The target is a DUF3848 domain-containing protein from Bacillota, or possibly one domain of it: MTNDELNTALYEKMFAEQETYRAWLLSQPSEEILNHTYEYTVREDILLSMEYNDLPDAQAKALLKSPTPLADIFKDWEHKETGYMEDIWQTVADRAKSEVQKQKKKEDKER

Our starting design is a 66-residue minibinder: MEERKGNQNLSKEEYQEIADKRRAESLDRLIKDIDNSPDHLSPEEKERIKKVLFYDYLFFYFLRRR

In silico complex, binder last:
Amino acid sequence: MTNDELNTALYEKMFAEQETYRAWLLSQPSEEILNHTYEYTVREDILLSMEYNDLPDAQAKALLKSPTPLADIFKDWEHKETGYMEDIWQTVADRAKSEVQKQKKKEDKER
Amino acid sequence: MEERKGNQNLSKEEYQEIADKRRAESLDRLIKDIDNSPDHLSPEEKERIKKVLFYDYLFFYFLRRR
């Protein structure tokens, strides 16, 4: 299969998976629907990314082996760490380094 | 189902415009299905679900822009 054929097959599989999810969701009690609106929204974004992007053959083939590639990708998204506290600490460290450099320049000039 | 386009070498801005439209269409489709489908949801339950979906849409709209 060509790369385009592999990615199209994957996209069509993921689209059908989302249609099945959507039907399941509409059949649920209201509280269950409310608990899954976030997942539905993220799944739609994952599907959109597959519409406009290409995976290399090996990656597309690997995802095609899964019965539920869309659910698998959502689970990875759900566990993704934002890194917010790491960014906070990096900002502190960067400013502290800048202050050390300012002091070093001042000391060099006074020498 | 939208036909897959593949890599179109779109600018970030062009891609965001396409994505904004598709997200709005996706939301509208689900809202219409909730309105038209199942007897097991009361009108009050349908309205609550639609409000949460719209709030989710707005949250992601602003998050993606910032």

The site is mostly helical. The binder's opening loop lies against target Tyr11, Glu51 and Tyr52, its first helix crosses target Leu48, Glu44, Tyr40 and Leu26, and its second follows the target from Ser30 to Asp45. The structures and outcomes here all come from computation, with no assay behind them. Residues are the binder's unless assigned to the target.

We begin with Glu2Tyr, Asp28Ser and Phe59Tyr, and the complex is predicted to be about equally stable. Tyr2 removes a negative charge near target Glu51 and rests against that residue, while the other two make no lasting contact. The starting design remains the current lead.

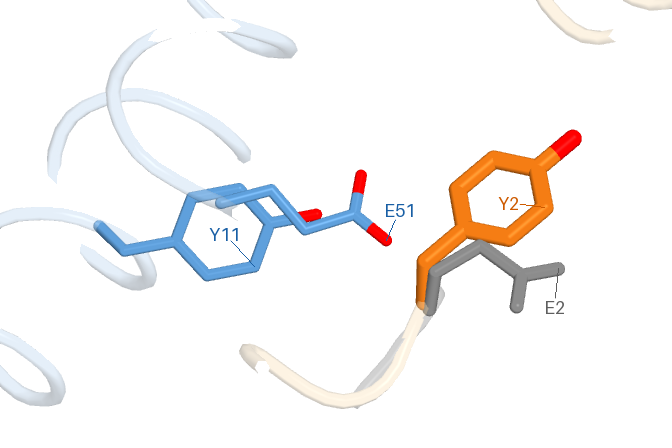
Glu2Tyr beside target Tyr11 and Glu51, with the old side chain gray, the new one orange and target residues blue. Dashes in these pictures mark polar contacts in a single prediction; the description keeps to bonds found in a majority of the models.

In round two, the binder carrying Arg4Ser, Ile18Phe, Ser26Phe and Arg48Ile shows a loss of predicted affinity. Arg4 forms salt bridges with target Asp4 and Asp54 and hydrogen bonds with target Thr8 and Asn53, none of which serine reaches. That probably matters, though positions 26 and 48 also lose polar contacts.

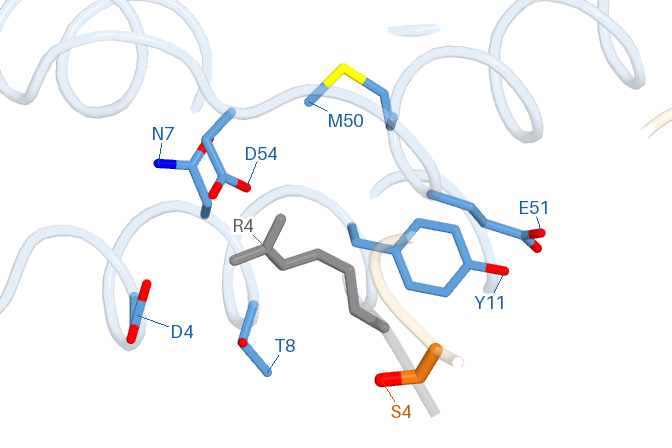
Arg4Ser among target Asp4, Thr8, Tyr11 and Asp54.

Round three brings Glu2Tyr, Ser37Glu and Asp56Thr, and computed affinity improves. In the second helix, Thr56 keeps the hydrogen bond to target Thr37 and adds packing against target Thr41, plausibly through its methyl group. Tyr2 behaves as before, and Glu37 only grazes target Leu26. No replacement is isolated, and all three enter the current lead.

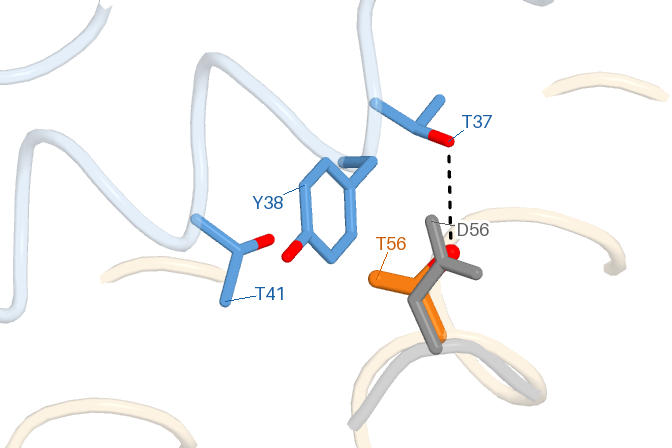
Asp56Thr beside target Thr37, Tyr38 and Thr41.

Following Met1Tyr, Arg4Lys, Leu30Arg and Glu45Ile, the modelled complex is far less stable. The original residues hold widely separated spots, including target Tyr11, Asp54, Tyr40 and Ser30. The variant cannot be placed reliably, so we have no new contacts to explain the drop.

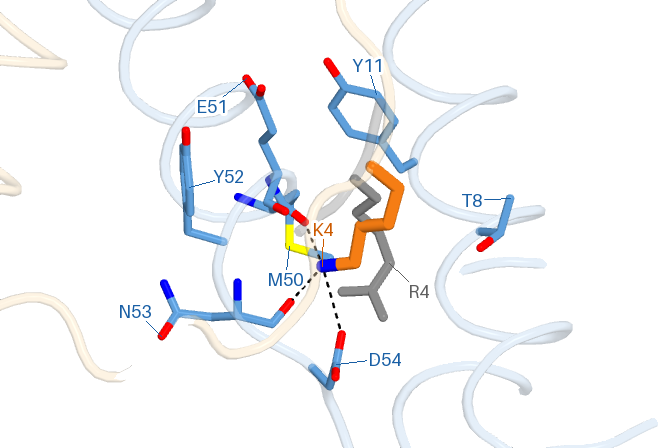
Arg4Lys near target Thr8, Tyr11, Glu51 and Asp54.

Against the current lead, the binder carrying Glu3Lys, Asp20Asn, Arg23Ile and Pro38Ala gains predicted affinity. In the first helix, Ile23 trades a salt bridge with target Asp45 for packing against target Thr41 and Glu44, and Leu27 now meets target Tyr40. A compact hydrophobic side chain may seat this helix better. The other replacements make little or no contact, but all four are carried forward.

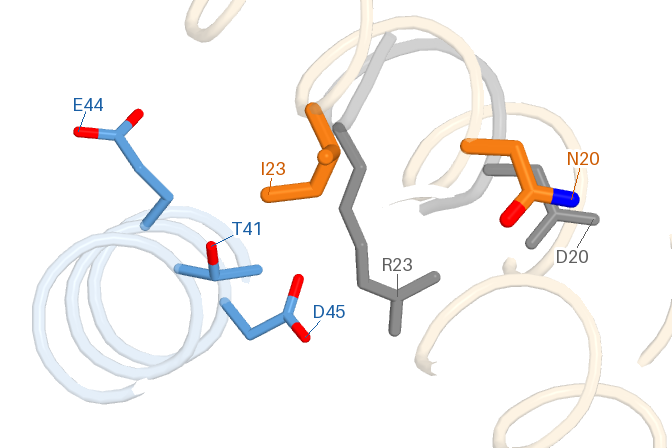
Arg23Ile and Asp20Asn with target Thr41, Glu44 and Asp45.

Round six tries Met1Phe, Lys5Ile, Ile49Phe and Val52Leu, and expected affinity falls sharply. Phe49 loses target Ser30 and Leu34, and Leu52 loses target Thr37, suggesting that larger side chains fit poorly between these helices. Phe1 also gives up methionine's packing, so the blame may be shared.

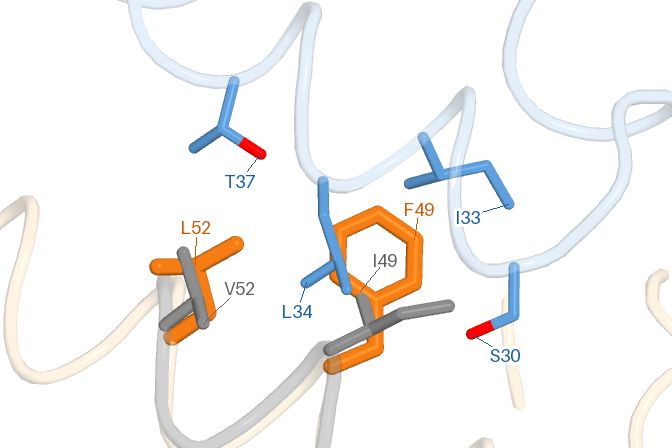
Ile49Phe and Val52Leu opposite target Ser30, Ile33, Leu34 and Thr37.

After Met1Leu, Leu27Ile and Phe60Met, the predicted complex is about as stable as before. Leu1 still lies against target Tyr11 and Phe15, and Met60 against target Tyr38 and Val42, although Ile27 loses target Tyr40. Other hydrophobic residues seem able to stand in here, but a tie leaves the current lead unchanged.

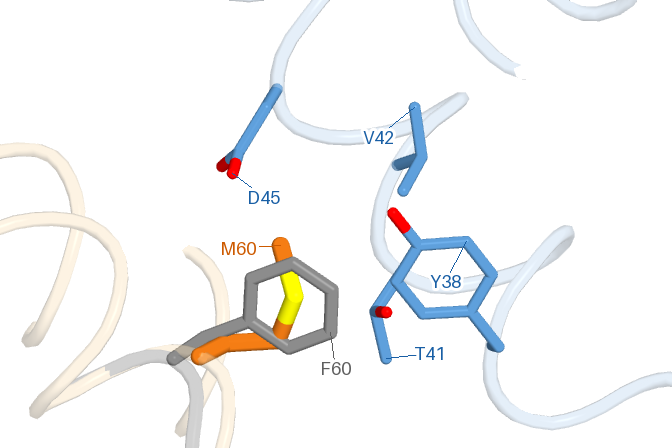
Phe60Met with target Tyr38, Thr41, Val42 and Asp45.

The binder carrying Ile23Glu, Leu27Pro, Glu45Thr and Arg66Asn shows a large loss of computed affinity. No dependable bound arrangement emerges, so we can only reason from chemistry. Proline may break the first helix, and Glu23 may be repelled by target Glu44 and Asp45.

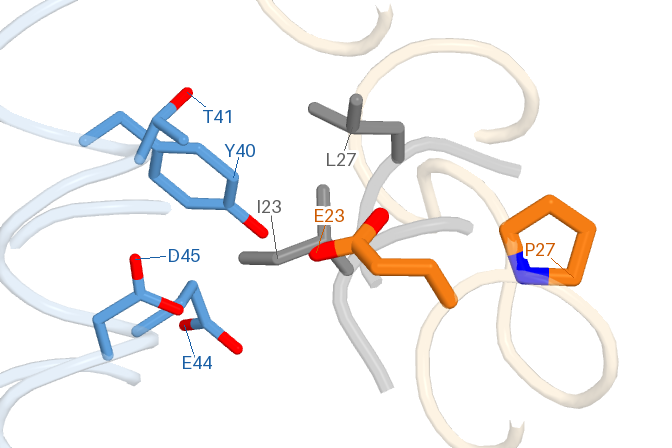
Ile23Glu and Leu27Pro with target Tyr40, Thr41, Glu44 and Asp45.

Round nine combines Arg29Tyr, His40Gln, Ile49Val and Phe60Glu, and predicted affinity declines. Gln40 and Val49 preserve the old contacts. The likelier costs are Tyr29, which loses the salt bridge to target Glu19, and Glu60, which leaves target Thr41 and Val42 and puts a negative charge near target Asp45.

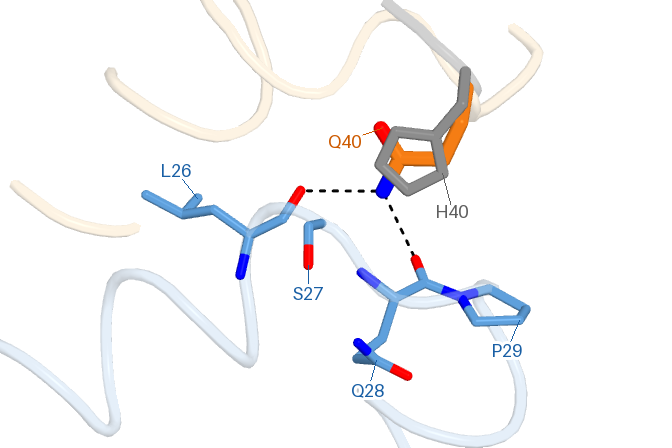
His40Gln beside target Leu26, Ser27, Gln28 and Pro29.

Following Met1Gln, Asp33Glu and Ile34Val, the modelled complex is about equally stable. The longer Glu33 forms a salt bridge with target Arg22, while Gln1 keeps only target Phe15 and Val34 draws back from target Leu26. Gains and losses may cancel.

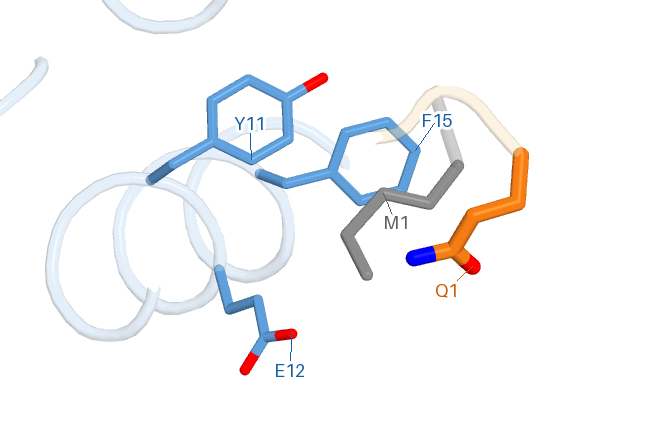
Met1Gln with target Tyr11, Glu12 and Phe15.

With Met1Phe, Gln8Leu and Glu45Thr, the binder loses a great deal of predicted affinity. Leu8 still meets target Tyr52, but Thr45 loses the hydrogen bond to target Ser30. Phe1 keeps only target Phe15, as Gln1 did without an overall penalty. That points toward position 45, without clearing the aromatic ring at position 1.

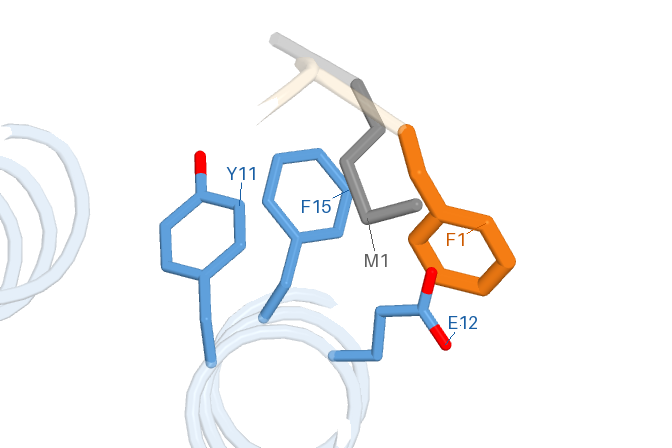
Met1Phe with target Tyr11, Glu12 and Phe15.

Round twelve introduces Ile23Tyr, Ser26Val, Phe60Tyr and Arg64Gly, and computed affinity drops. Tyr23 loses target Glu44, and valine has no hydroxyl to bond with target Tyr40 and Glu44. In the second helix, Tyr60 and Gly64 both disengage. Either helix could account for the decline.

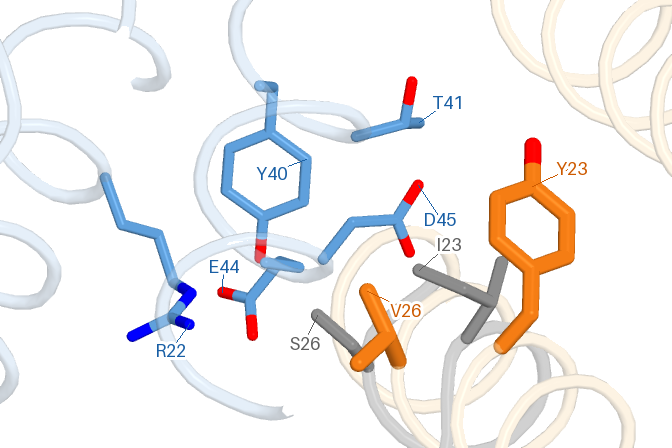
Ser26Val and Ile23Tyr near target Tyr40, Thr41 and Glu44.

After Tyr2Arg, Asn7Asp, Ile31Ala and Ile34Val, the complex has much the same predicted stability. Arg2 leans on target Tyr11 in place of a backbone hydrogen bond, Asp7 loses its backbone pairing with target Tyr52, and Val34 scarcely reaches target Leu26. The contacts don't explain why this costs so little.

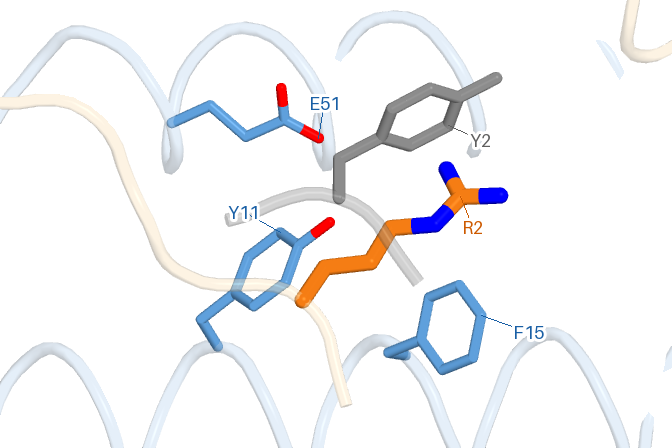
Tyr2Arg with target Tyr11, Phe15 and Glu51.

Compared with the current lead, the binder carrying Met1Tyr, Lys3Tyr, Ser26Gln and Leu30Ile loses modelled affinity. Tyr1 only brushes target Phe15, Gln26 loses the hydrogen bond to target Glu44, and Ile30 keeps target Tyr40 but misses target Leu26. Leucine's shape may be what lets it span that pair.

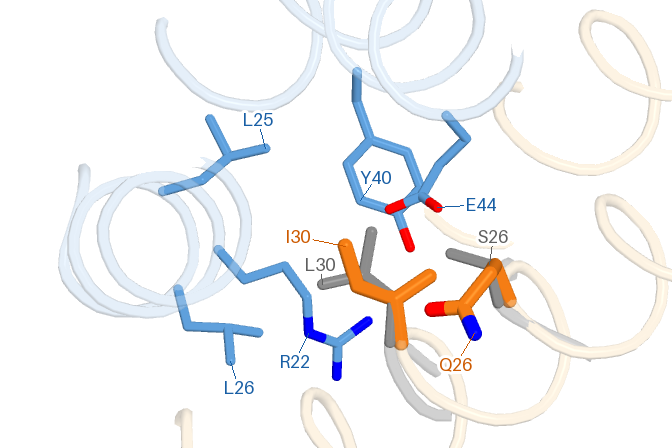
Ser26Gln and Leu30Ile with target Arg22, Leu26, Tyr40 and Glu44.

Round fifteen makes Ser26Asn, Leu30Val and Arg64Lys, and expected affinity declines. Asn26 still bonds to target Glu44, and Lys64 still pairs with target Asp45. But Val30 misses target Leu26, and Tyr15, Ile18 and Arg22 all leave target Leu48, as though the first helix has shifted.

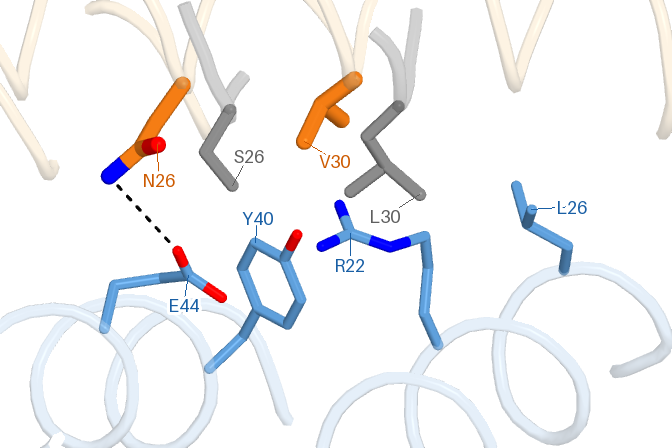
Ser26Asn and Leu30Val with target Arg22, Leu26, Tyr40 and Glu44.

Following Met1Leu, Gly6Arg and Ser26Met, the computed complex is about equally stable. Leu1 keeps methionine's contacts, and Arg6 exchanges a backbone bond to target Glu51 for salt bridges with target Asp4 and Asp54. Met26 loses the hydrogen bond to target Glu44 but lies against target Tyr40 and Glu44, so that bond seems dispensable in this combination.

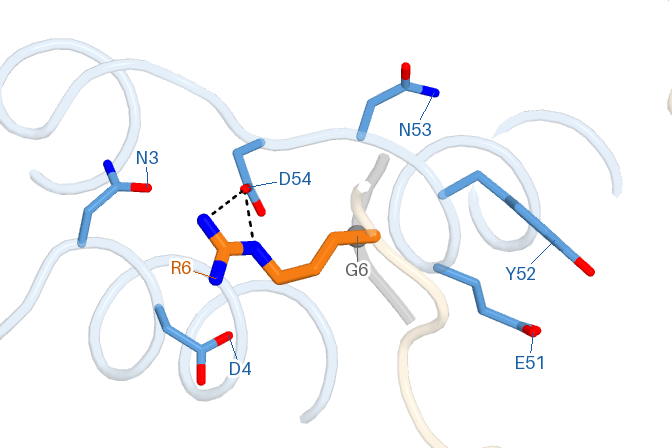
Gly6Arg near target Asp4, Glu51 and Asp54.

The binder carrying Gly6Ser, Ile18Leu and Arg29Lys shows essentially no change in predicted affinity. Ser6 finds a hydrogen bond to target Asp54, Leu18 preserves the packing against target Leu48 and Tyr52, and Lys29 loses the salt bridge to target Glu19. It looks like an even trade.

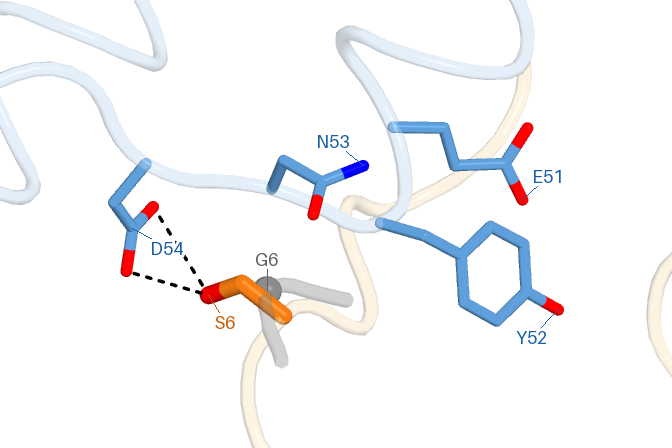
Gly6Ser beside target Glu51, Tyr52, Asn53 and Asp54.

Round eighteen tests Arg22Phe, Ile23Arg and Leu30Lys, and modelled affinity falls. Phe22 gives up the salt bridge to target Glu51, Arg23 swaps its packing for a bridge to target Asp45, and Lys30 loses target Leu26. New salt bridges from Asp33 and Glu37 to target Arg22 apparently cannot compensate.

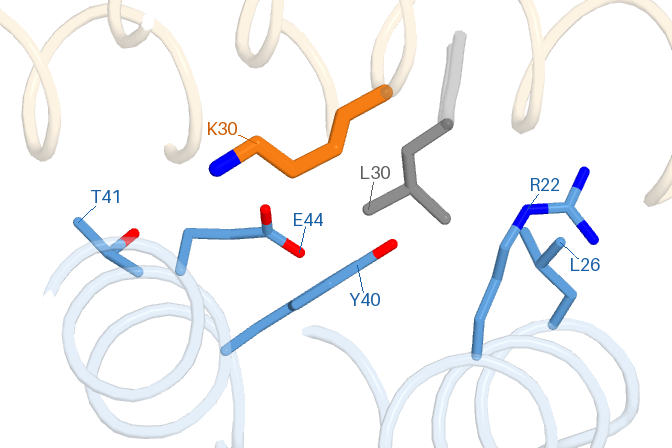
Leu30Lys with target Arg22, Leu26 and Tyr40.

After Ile18Leu, Ala19Lys and Arg64Asp, the complex is predicted to be about as stable. Leu18 keeps the same partners. Asp64 turns a salt bridge with target Asp45 into a meeting of like charges, but Lys19 now pairs with that same aspartate, perhaps making up the difference.

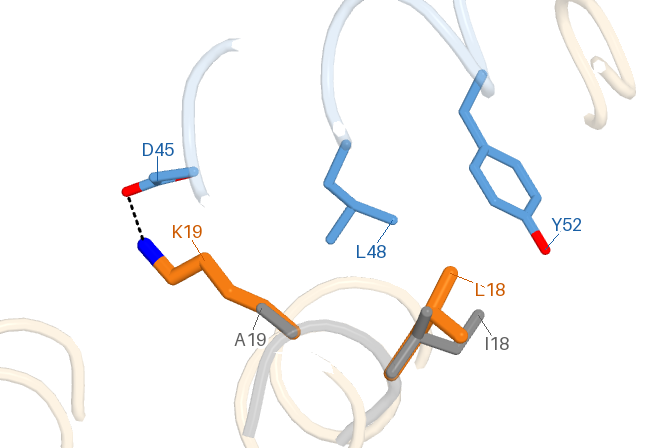
Ile18Leu and Ala19Lys with target Asp45, Leu48 and Tyr52.

The best design overall is therefore the one from round five, carrying Glu2Tyr, Glu3Lys, Asp20Asn, Arg23Ile, Ser37Glu, Pro38Ala and Asp56Thr. Its interface is modelled with confidence, and it is predicted to bind far better than the start: MYKRKGNQNLSKEEYQEIANKRIAESLDRLIKDIDNEADHLSPEEKERIKKVLFYTYLFFYFLRRR

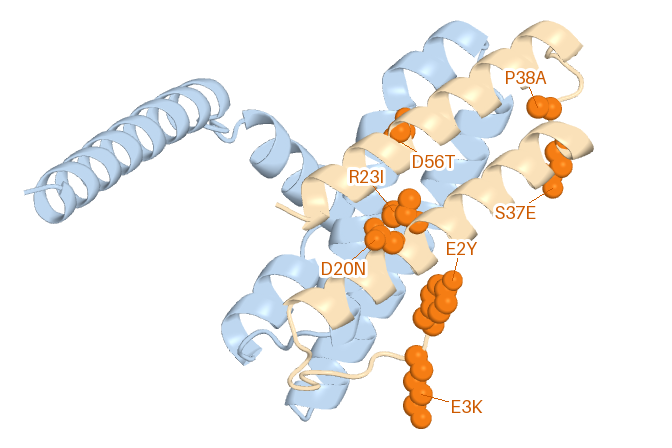
The final complex, with the target pale blue, the binder pale orange and the changed side chains as orange spheres.

So what does this target want? Since replacements always come in groups, our answers are inferences. The predictions favor Arg4 reaching target Asp4 and Asp54, Glu45 bonding to target Ser30, and Leu30 spanning target Leu26 and Tyr40, and every variant that alters one of these fares worse. They also favor compact packing, with Ile23 and Thr56 against target Thr41, and Ile49 and Val52 against target Leu34. Phenylalanine or methionine suits position 60, methionine or leucine suits position 1, and isoleucine or leucine suits position 18.

The predictions argue against aromatic residues at position 1, charged residues or tyrosine at 23, proline in the first helix, extra bulk at 49 and 52, and glutamate or tyrosine at 60. Position 26 calls for caution, as only serine and methionine appear there without a loss. Extra salt bridges bring no evident predicted gain, so the favored course is to keep the polar anchors and fit the hydrophobic side chains closely between them.